A nanobody against Enhancer of rudimentary homolog

The surface that this nanobody covered on its target, Enhancer of rudimentary homolog, consisted mainly of beta strands, with smaller contributions from helices and loops. It offered a mixture of hydrophobic side chains, charged groups and backbone available for hydrogen bonding. All structures and effects on binding described here were computed, and none was tested by experiment.

Target sequence: MSHTILLVQPTRRPEGRTYADYESVNECVEGVCKIYEEHLKRRNPNSPSITYGISQLFDFIDDLADLSCLVYRADTQTHQPYNKDWIKGKIYVLLRRQAQQAGK

Starting nanobody sequence: EVQLVESGGGVVQPGRSLRLSCAASGFSISSRSMHWVRQAPGKGLEWIGNIFATGLIFYNPSLKSLVTISRDDSTNTLYLQMNSLRAEDTAIYYCARTPRGALFSPGGGGNFDYWGKGTLVTVSS

Backbone model:
Amino acid sequence: MSHTILLVQPTRRPEGRTYADYESVNECVEGVCKIYEEHLKRRNPNSPSITYGISQLFDFIDDLADLSCLVYRADTQTHQPYNKDWIKGKIYVLLRRQAQQAGK
Amino acid sequence: EVQLVESGGGVVQPGRSLRLSCAASGFSISSRSMHWVRQAPGKGLEWIGNIFATGLIFYNPSLKSLVTISRDDSTNTLYLQMNSLRAEDTAIYYCARTPRGALFSPGGGGNFDYWGKGTLVTVSS
């Protein structure tokens, strides 16, 4: 379990920079998906459910000016930075796992 | 029950230093991101900085040289050290907590789930 700090910057304007923290990388990755889901809810407030494909999520992420995280490493007492592509890779693994569980 | 209680405010002369305390109960301050925010008379909220569970600290760039955030996990207490105080530092100072996974912005308000009542600092000769 590694404390993870997420940075989200929707546009090139630095005043729009936002942060969140999570108890683990997995919770952070789920948090990114939830950010997109809230974006969809705001666009479709009358819809009873939210559905999306990974390509729509990745397009949303690609449009962000920045998406990155700091993962705490207890053994070195340092924060390791990871970029947008690394986060997308983690999302792919998460969503693939969820699709396999749903096929049971 | 979660509670945050600020203390250490008062009247202080310009150029002096002051340390504020925020006593927390109902949770461990080392498990959450903890923030200092202030509100000068007739002004909006100004974010001062935060300390993450890991001990990493972010500051408002305009205040970075004037303030230091720390915490004492054994007493569950958050601190704000302020140096070289000026009249414009007169404000009510609050400590606040964010929910896990809630976004916050250094330039604006955050999604804080608990606030203290604040402690007044008056910088006056």
């Amino acid at each position: 379990m590694s404390h993870t700090i997420l940075l989200v910057q929707p546009t090139r304007r630095p005043e729009g920079r936002t942060y969140a923290d999570y108890e683990s990388v997995n919770e952070c990755v789920e948090g990114v998906c939830k950010i997109y889901e809230e974006h969809l809810k705001r666009r479709n407030p009358n819809s009873p459910s939210i559905t999306y494909g990974i390509s729509q999520l990745f397009d949303f992420i690609d449009d962000l000016a920045d998406l990155s995280c700091l993962v705490y490493r207890a053994d070195t007492q340092t924060h390791q930075p990871y970029n947008k592509d690394w986060i997308k890779g983690k999302i792919y693994v998460l969503l693939r796992r969820q699709a396999q569980q749903a096929g049971k | 029950e979660v509670q945050l209680v600020e203390s250490g405010g008062g009247v202080v002369q310009p150029g002096r230093s002051l340390r504020l305390s925020c006593a927390a109960s109902g949770f461990s301050i080392s498990s959450r991101s903890m923030h200092w925010v202030r509100q000068a008379p007739g002004k909006g909220l100004e974010w001062i900085g935060n300390i993450f569970a890991t001990g990493l600290i972010f500051y408002n760039p305009s205040l970075k040289s004037l303030v230091t955030i720390s915490r004492d996990d054994s007493t569950n207490t958050l601190y704000l050290q302020m140096n070289s105080l000026r009249a414009e530092d007169t404000a009510i100072y609050y400590c606040a907590r964010t929910p896990r996974g809630a976004l916050f912005s250094p330039g604006g308000g955050g999604n804080f789930d608990y606030w203290g009542k604040g402690t007044l600092v008056t910088v006056s000769s």

Residues are numbered sequentially along each chain, without an antibody numbering scheme. At the start, the binder's CDR2 loop placed Phe52 against target Ile5 and Asp21, Thr54 and Leu56 against target His79, and Phe58 against target Tyr19. In CDR3, Gly101 and Phe104 made backbone-to-backbone hydrogen bonds with target Asp21 and Tyr19, respectively, and Arg100 formed a salt bridge with target Glu23. Each round applied one or more swaps to the parent, meaning the best binder so far, and was judged against it.

Round 1 made the swap Thr54Leu in CDR2, and predicted binding was reduced. Threonine had rested against target His3 and Tyr72 while hydrogen bonding to His79. Leucine kept the packing but had no hydroxyl for the bond, and binder Leu56 also lost touch with His79. Disengagement from this histidine was a plausible cause, and the swap was dropped.

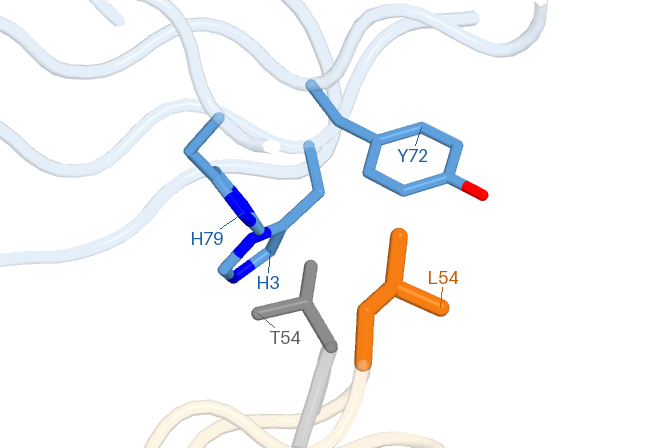
Thr54Leu is shown with target His3, Tyr72 and His79, with the old side chain in gray, the new one in orange and target residues in blue. Each close-up shows one of several predicted models, with close polar atoms joined by dashes; a bond that most other predictions lack is treated as absent in the text.

Round 2 tried Phe104Ile in CDR3, which left predicted binding essentially unchanged. Isoleucine preserved both the packing and the backbone hydrogen bond with target Tyr19, and binder Trp47, Asn50 and Phe52 gained contacts with that tyrosine. An aromatic ring therefore seemed dispensable if another bulky hydrophobic group took its place. With no net gain, the parent kept Phe104.

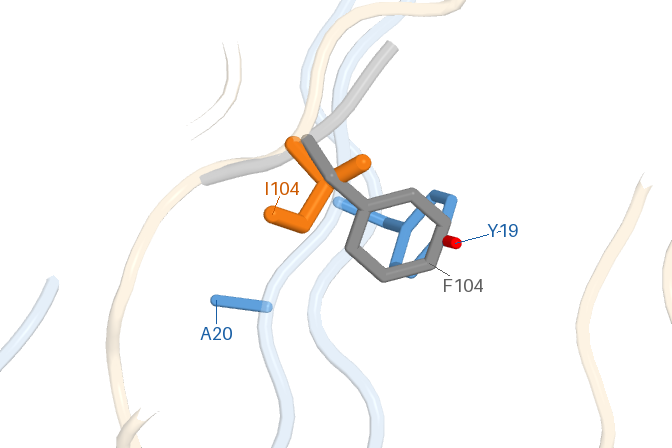
Phe104Ile is shown beside target Tyr19 and Ala20.

In round 3, Thr54Lys/Gly110Ala made no appreciable difference to predicted binding and was not kept. Lysine lost the hydrogen bond to target His79 but lay against that residue, as well as His3 and Tyr72. Binder position 110 had no stable target contact before or after. Taken with round 1, this suggested that staying in touch with His79 mattered more than the bond itself.

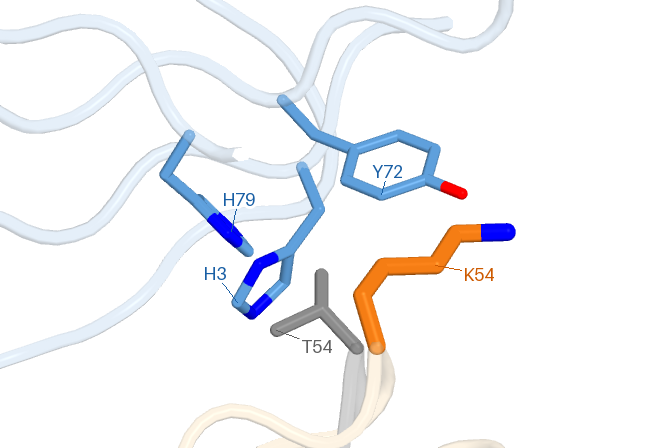
Thr54Lys is shown with target His3, Tyr72 and His79.

Round 4 combined Leu56Val/Phe104Ser, and predicted binding was sharply reduced. In the parent, these side chains had leaned on target His79 and Tyr19, respectively. The variant could not be placed reliably on the target, so its contacts were unknown. Both swaps removed hydrophobic bulk, but this round could not apportion the blame, and both were discarded.

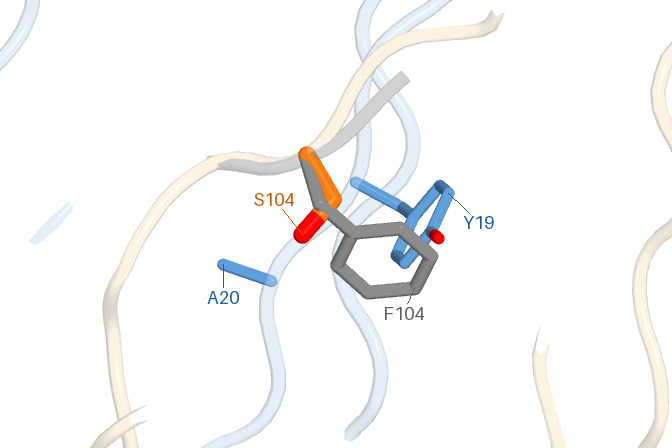
Phe104Ser is shown near target Tyr19 and Ala20.

Round 5 introduced Leu103Phe in CDR3, and predicted binding was improved. Leucine had reached target Thr18 and Ile35. Phenylalanine retained these and extended to Leu6, Val8, Tyr19 and Ala20. The larger, flat side chain probably filled a mostly hydrophobic pocket between the strands and the helix bearing Ile35 more completely. This variant became the parent.

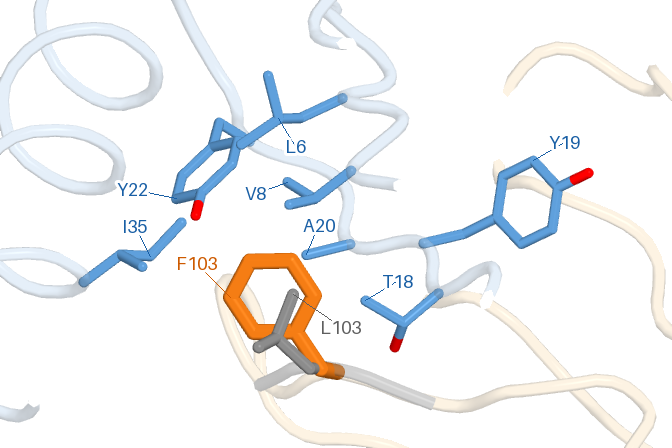
Leu103Phe is shown among target Leu6, Val8, Thr18, Tyr19, Ala20, Tyr22 and Ile35.

With Phe58Val/Ser105His in round 6, predicted binding fell. Valine in CDR2 still met target Tyr19, and histidine in CDR3 settled against target Thr18, where serine had only grazed Arg17 and Thr18. The smaller valine may have covered the tyrosine less well, or histidine may have fitted awkwardly, but the effects could not be separated. Neither swap was retained.

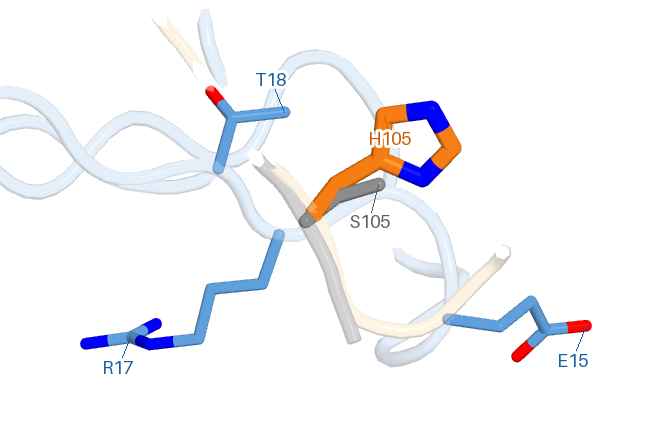
Ser105His is shown with target Glu15, Arg17 and Thr18.

Round 7 tested Arg100Lys/Ala102Phe in CDR3, which reduced predicted binding. Lysine maintained the packing and salt bridge with target Glu23, while phenylalanine, like the alanine before it, only brushed target Tyr19 and Ala20. The contacts did not explain the loss, and the parent stood.

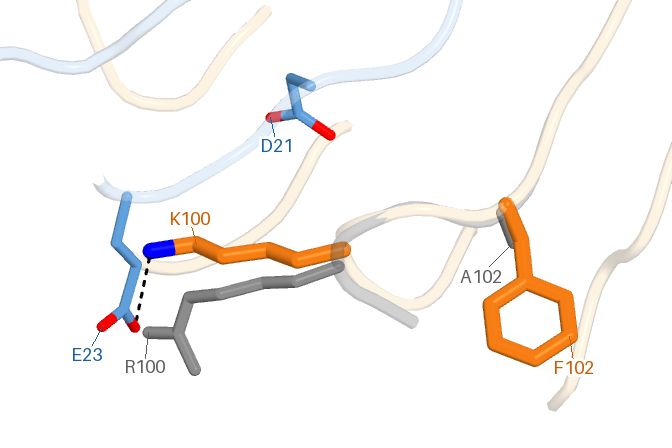
Arg100Lys/Ala102Phe is shown with target Asp21 and Glu23.

After Thr54Ser in round 8, predicted binding was about the same. Serine reproduced the contacts with target His3 and Tyr72 and the hydrogen bond to His79, while binder Leu56 picked up target Ile5. Threonine's methyl group apparently contributed little. The parent stayed as it was.

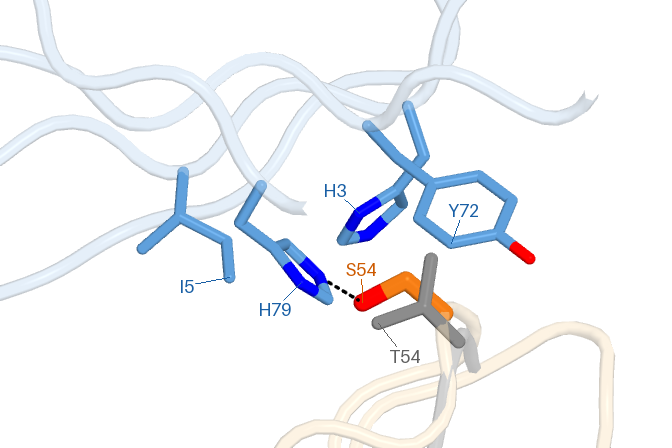
Thr54Ser is shown with target His3, Ile5, Tyr72 and His79.

Round 9 made Leu56Val alone, and predicted binding was greatly reduced. Valine still touched target His79 and added Ile5, so the contacts offered no clear explanation. A shorter side chain that branches next to the backbone may have suited this part of CDR2 poorly. The swap was rejected, and its effect here meant that the loss in round 4 could not simply be assigned to Phe104Ser.

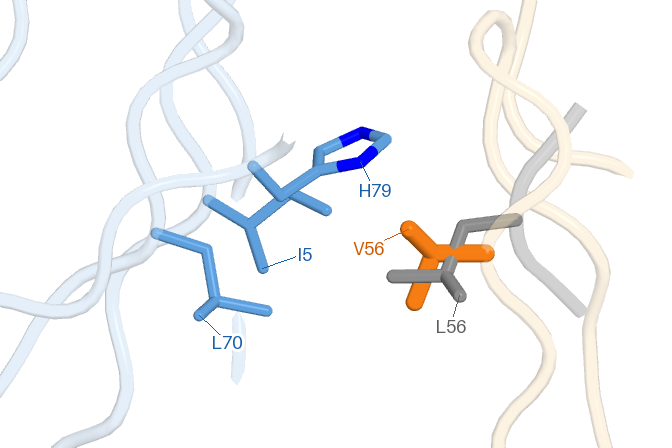
Leu56Val is shown beside target Ile5, Leu70 and His79.

Round 10 paired Arg32Tyr/Thr54Ser, which improved predicted binding. In CDR1, arginine had made no lasting target contact, whereas tyrosine lightly touched target Asp21. Ser54 kept the hydrogen bond to target His79 and sat against Tyr72 and His79. Nearby, binder Ser33 gained a hydrogen bond to target Asp21, binder Phe52 traded target His3 for Tyr19, and binder Ala53 took up His3. Since Thr54Ser alone had been neutral, the gain probably depended on Tyr32, by itself or together with serine, perhaps through a resettling of the loops. Both swaps entered the parent.

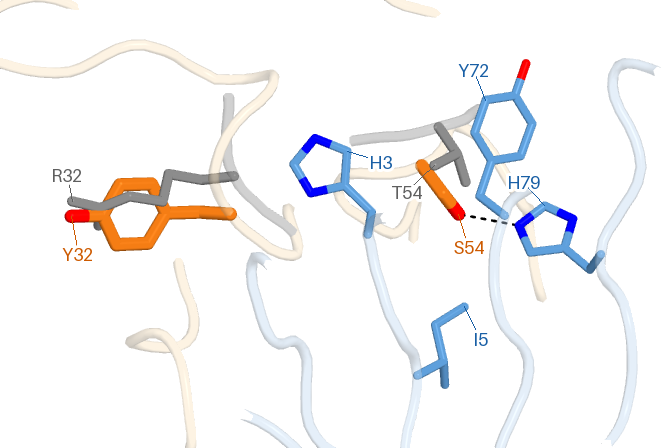
The Arg32Tyr/Thr54Ser variant is shown with target His3, Ile5, Tyr72 and His79.

In round 11, Phe103Tyr caused a large drop in predicted binding. Tyrosine kept most of the pocket contacts but lost target Val8. It formed a hydrogen bond to target Tyr22, and binder Ser105 formed one to the backbone of target Glu15. Burying a hydroxyl strips it of water and requires extra room, and the new bonds evidently did not repay such costs. Phe103 stayed.

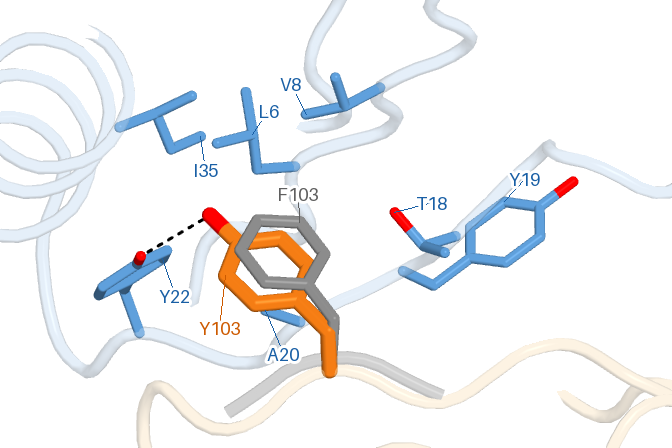
Phe103Tyr is shown among target Leu6, Val8, Thr18, Tyr19, Ala20, Tyr22 and Ile35.

Round 12 brought Phe52His to CDR2, and predicted binding was strongly reduced. Histidine met the same target residues, Ile5, Tyr19 and Asp21, and hydrogen bonded to Asp21, while binder Ser33 lost its own bond to that aspartate. The smaller, more polar ring was probably a poorer cover for the isoleucine and tyrosine. The parent retained phenylalanine.

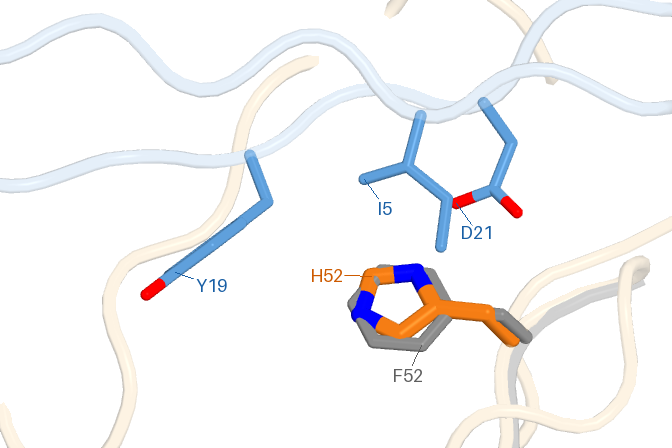
Phe52His is shown with target Ile5, Tyr19 and Asp21.

Ser30Gln, in round 13, left predicted binding effectively unchanged. This CDR1 serine had only skimmed target His3, and glutamine found no consistent partner. The position appeared peripheral, and the swap was not carried forward.

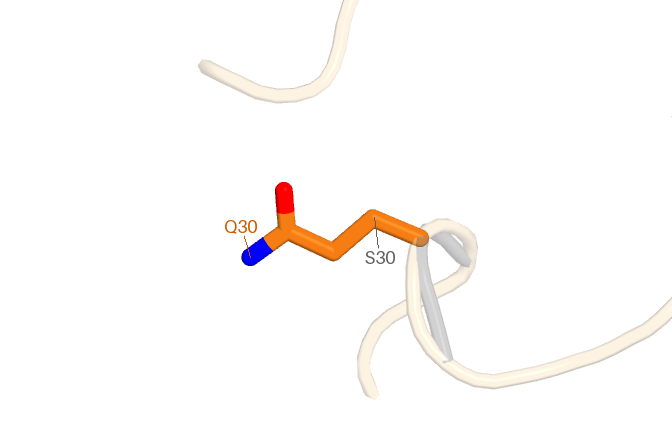
Ser30Gln is shown with no target residue close enough to be drawn.

Round 14 applied Arg100Glu/Phe104Gly, and predicted binding fell steeply. Modeling gave no trustworthy arrangement of the complex. In the parent's geometry, glutamate would have faced the like charge of target Glu23, while glycine would have removed the side chain lying on target Tyr19 and loosened CDR3. Either could have contributed, and the pair was discarded.

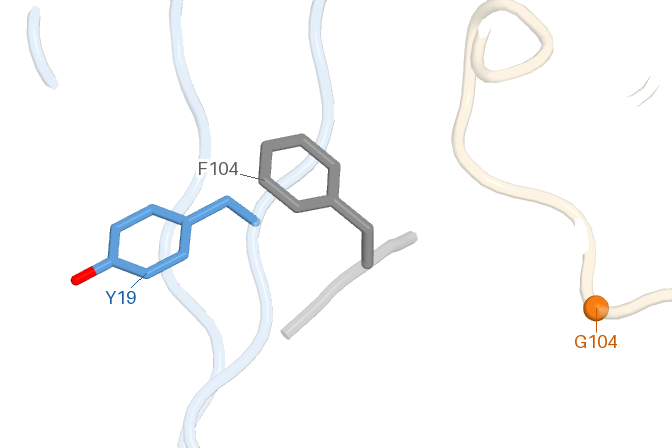
Phe104Gly is shown near target Tyr19, with the variant laid onto the parent's pose.

Round 15 tried Arg100Ile, and predicted binding held roughly level. Isoleucine stayed against target Glu23 without the salt bridge, and binder Ser33 gained a backbone hydrogen bond with target Asp21. The salt bridge thus seemed replaceable, perhaps because charged groups give up favorable interactions with water when they pair. Arg100 remained in the parent.

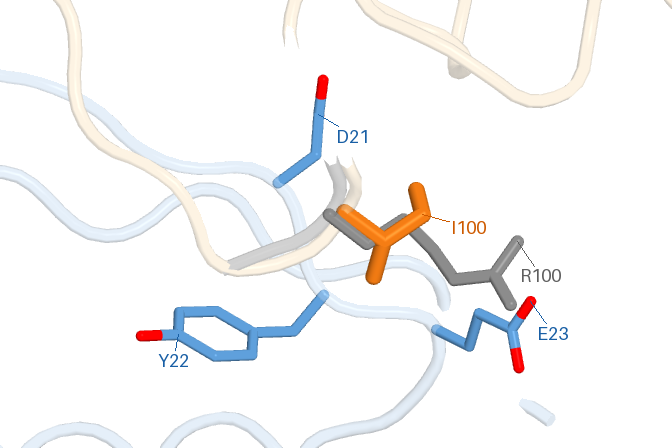
Arg100Ile is shown with target Asp21, Tyr22 and Glu23.

In round 16, Ser54Leu/Arg100Pro reduced predicted binding. Leucine touched target His3 and Tyr72 but lost His79, echoing round 1. Proline gave up target Glu23 and made only glancing contact with Asp21. The contacts that binder Ser33, Phe52 and Ala53 had gained in round 10 also disappeared. Losing His79 and constraining the CDR3 backbone were both plausible causes, and neither swap was kept.

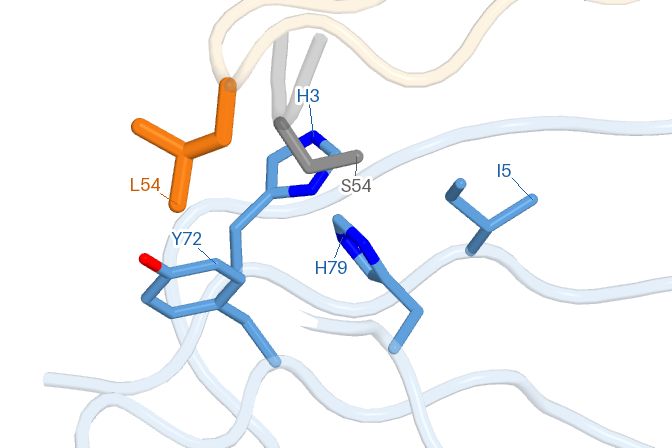
Ser54Leu is shown with target His3, Ile5, Tyr72 and His79.

Round 17 made Thr98Leu at the base of CDR3, and predicted binding was improved. Neither residue held a stable contact with the target, and binder Ser33 merely went from hydrogen bonding with target Asp21 to resting against it. The contacts did not account for the gain, although leucine might have supported the loop from within the nanobody. The swap was adopted.

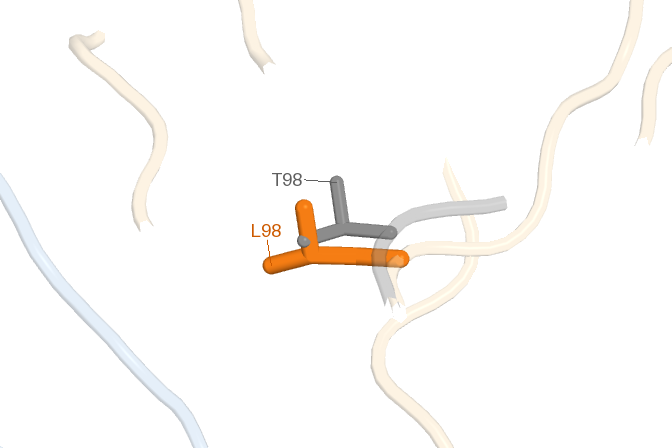
Thr98Leu is shown with no target residue near enough to be drawn.

The best design overall carried Arg32Tyr/Thr54Ser/Thr98Leu/Leu103Phe. Its predicted binding was greatly improved over the start, and its interface was modeled with confidence.

Final nanobody sequence: EVQLVESGGGVVQPGRSLRLSCAASGFSISSYSMHWVRQAPGKGLEWIGNIFASGLIFYNPSLKSLVTISRDDSTNTLYLQMNSLRAEDTAIYYCARLPRGAFFSPGGGGNFDYWGKGTLVTVSS

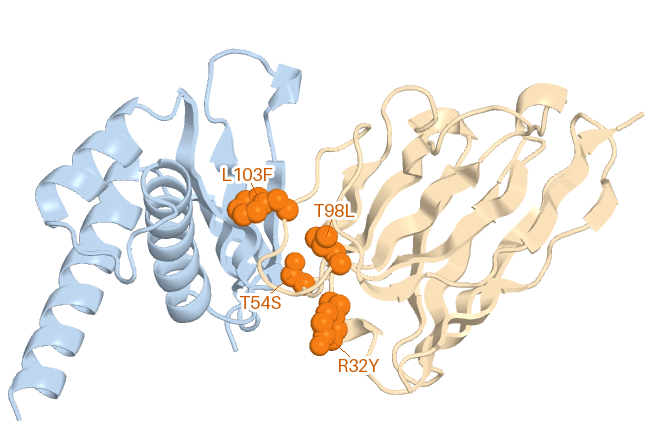
The whole final complex is shown with the target in pale blue, the binder in pale orange and the side chains that differ from the start as orange spheres.

Against this target, the predictions favored an interface carried by CDR2 and CDR3. In CDR3, they favored phenylalanine at 103, in the pocket lined by target Leu6, Val8, Ala20 and Ile35, flanked by backbone hydrogen bonds from binder positions 101 and 104. Target Tyr19 was covered by binder Phe52, Phe58, Pro106 and a bulky hydrophobic residue at 104, either phenylalanine or isoleucine. In CDR2, the preference was for phenylalanine at 52, leucine at 56 and a residue at 54 that stayed in contact with target His79, such as serine or threonine. Binder position 100 accepted arginine or isoleucine, while Leu98, and Tyr32 alongside Ser54, were favored despite little or no direct contact from positions 98 and 32.

The predictions argued against more polar rings at binder positions 52 and 103, even when these added hydrogen bonds, and against valine at 56 or leucine at 54. Small residues at 104, glutamate or proline at 100, Phe58Val/Ser105His and Arg100Lys/Ala102Phe were also disfavored, though that evidence came only from paired swaps.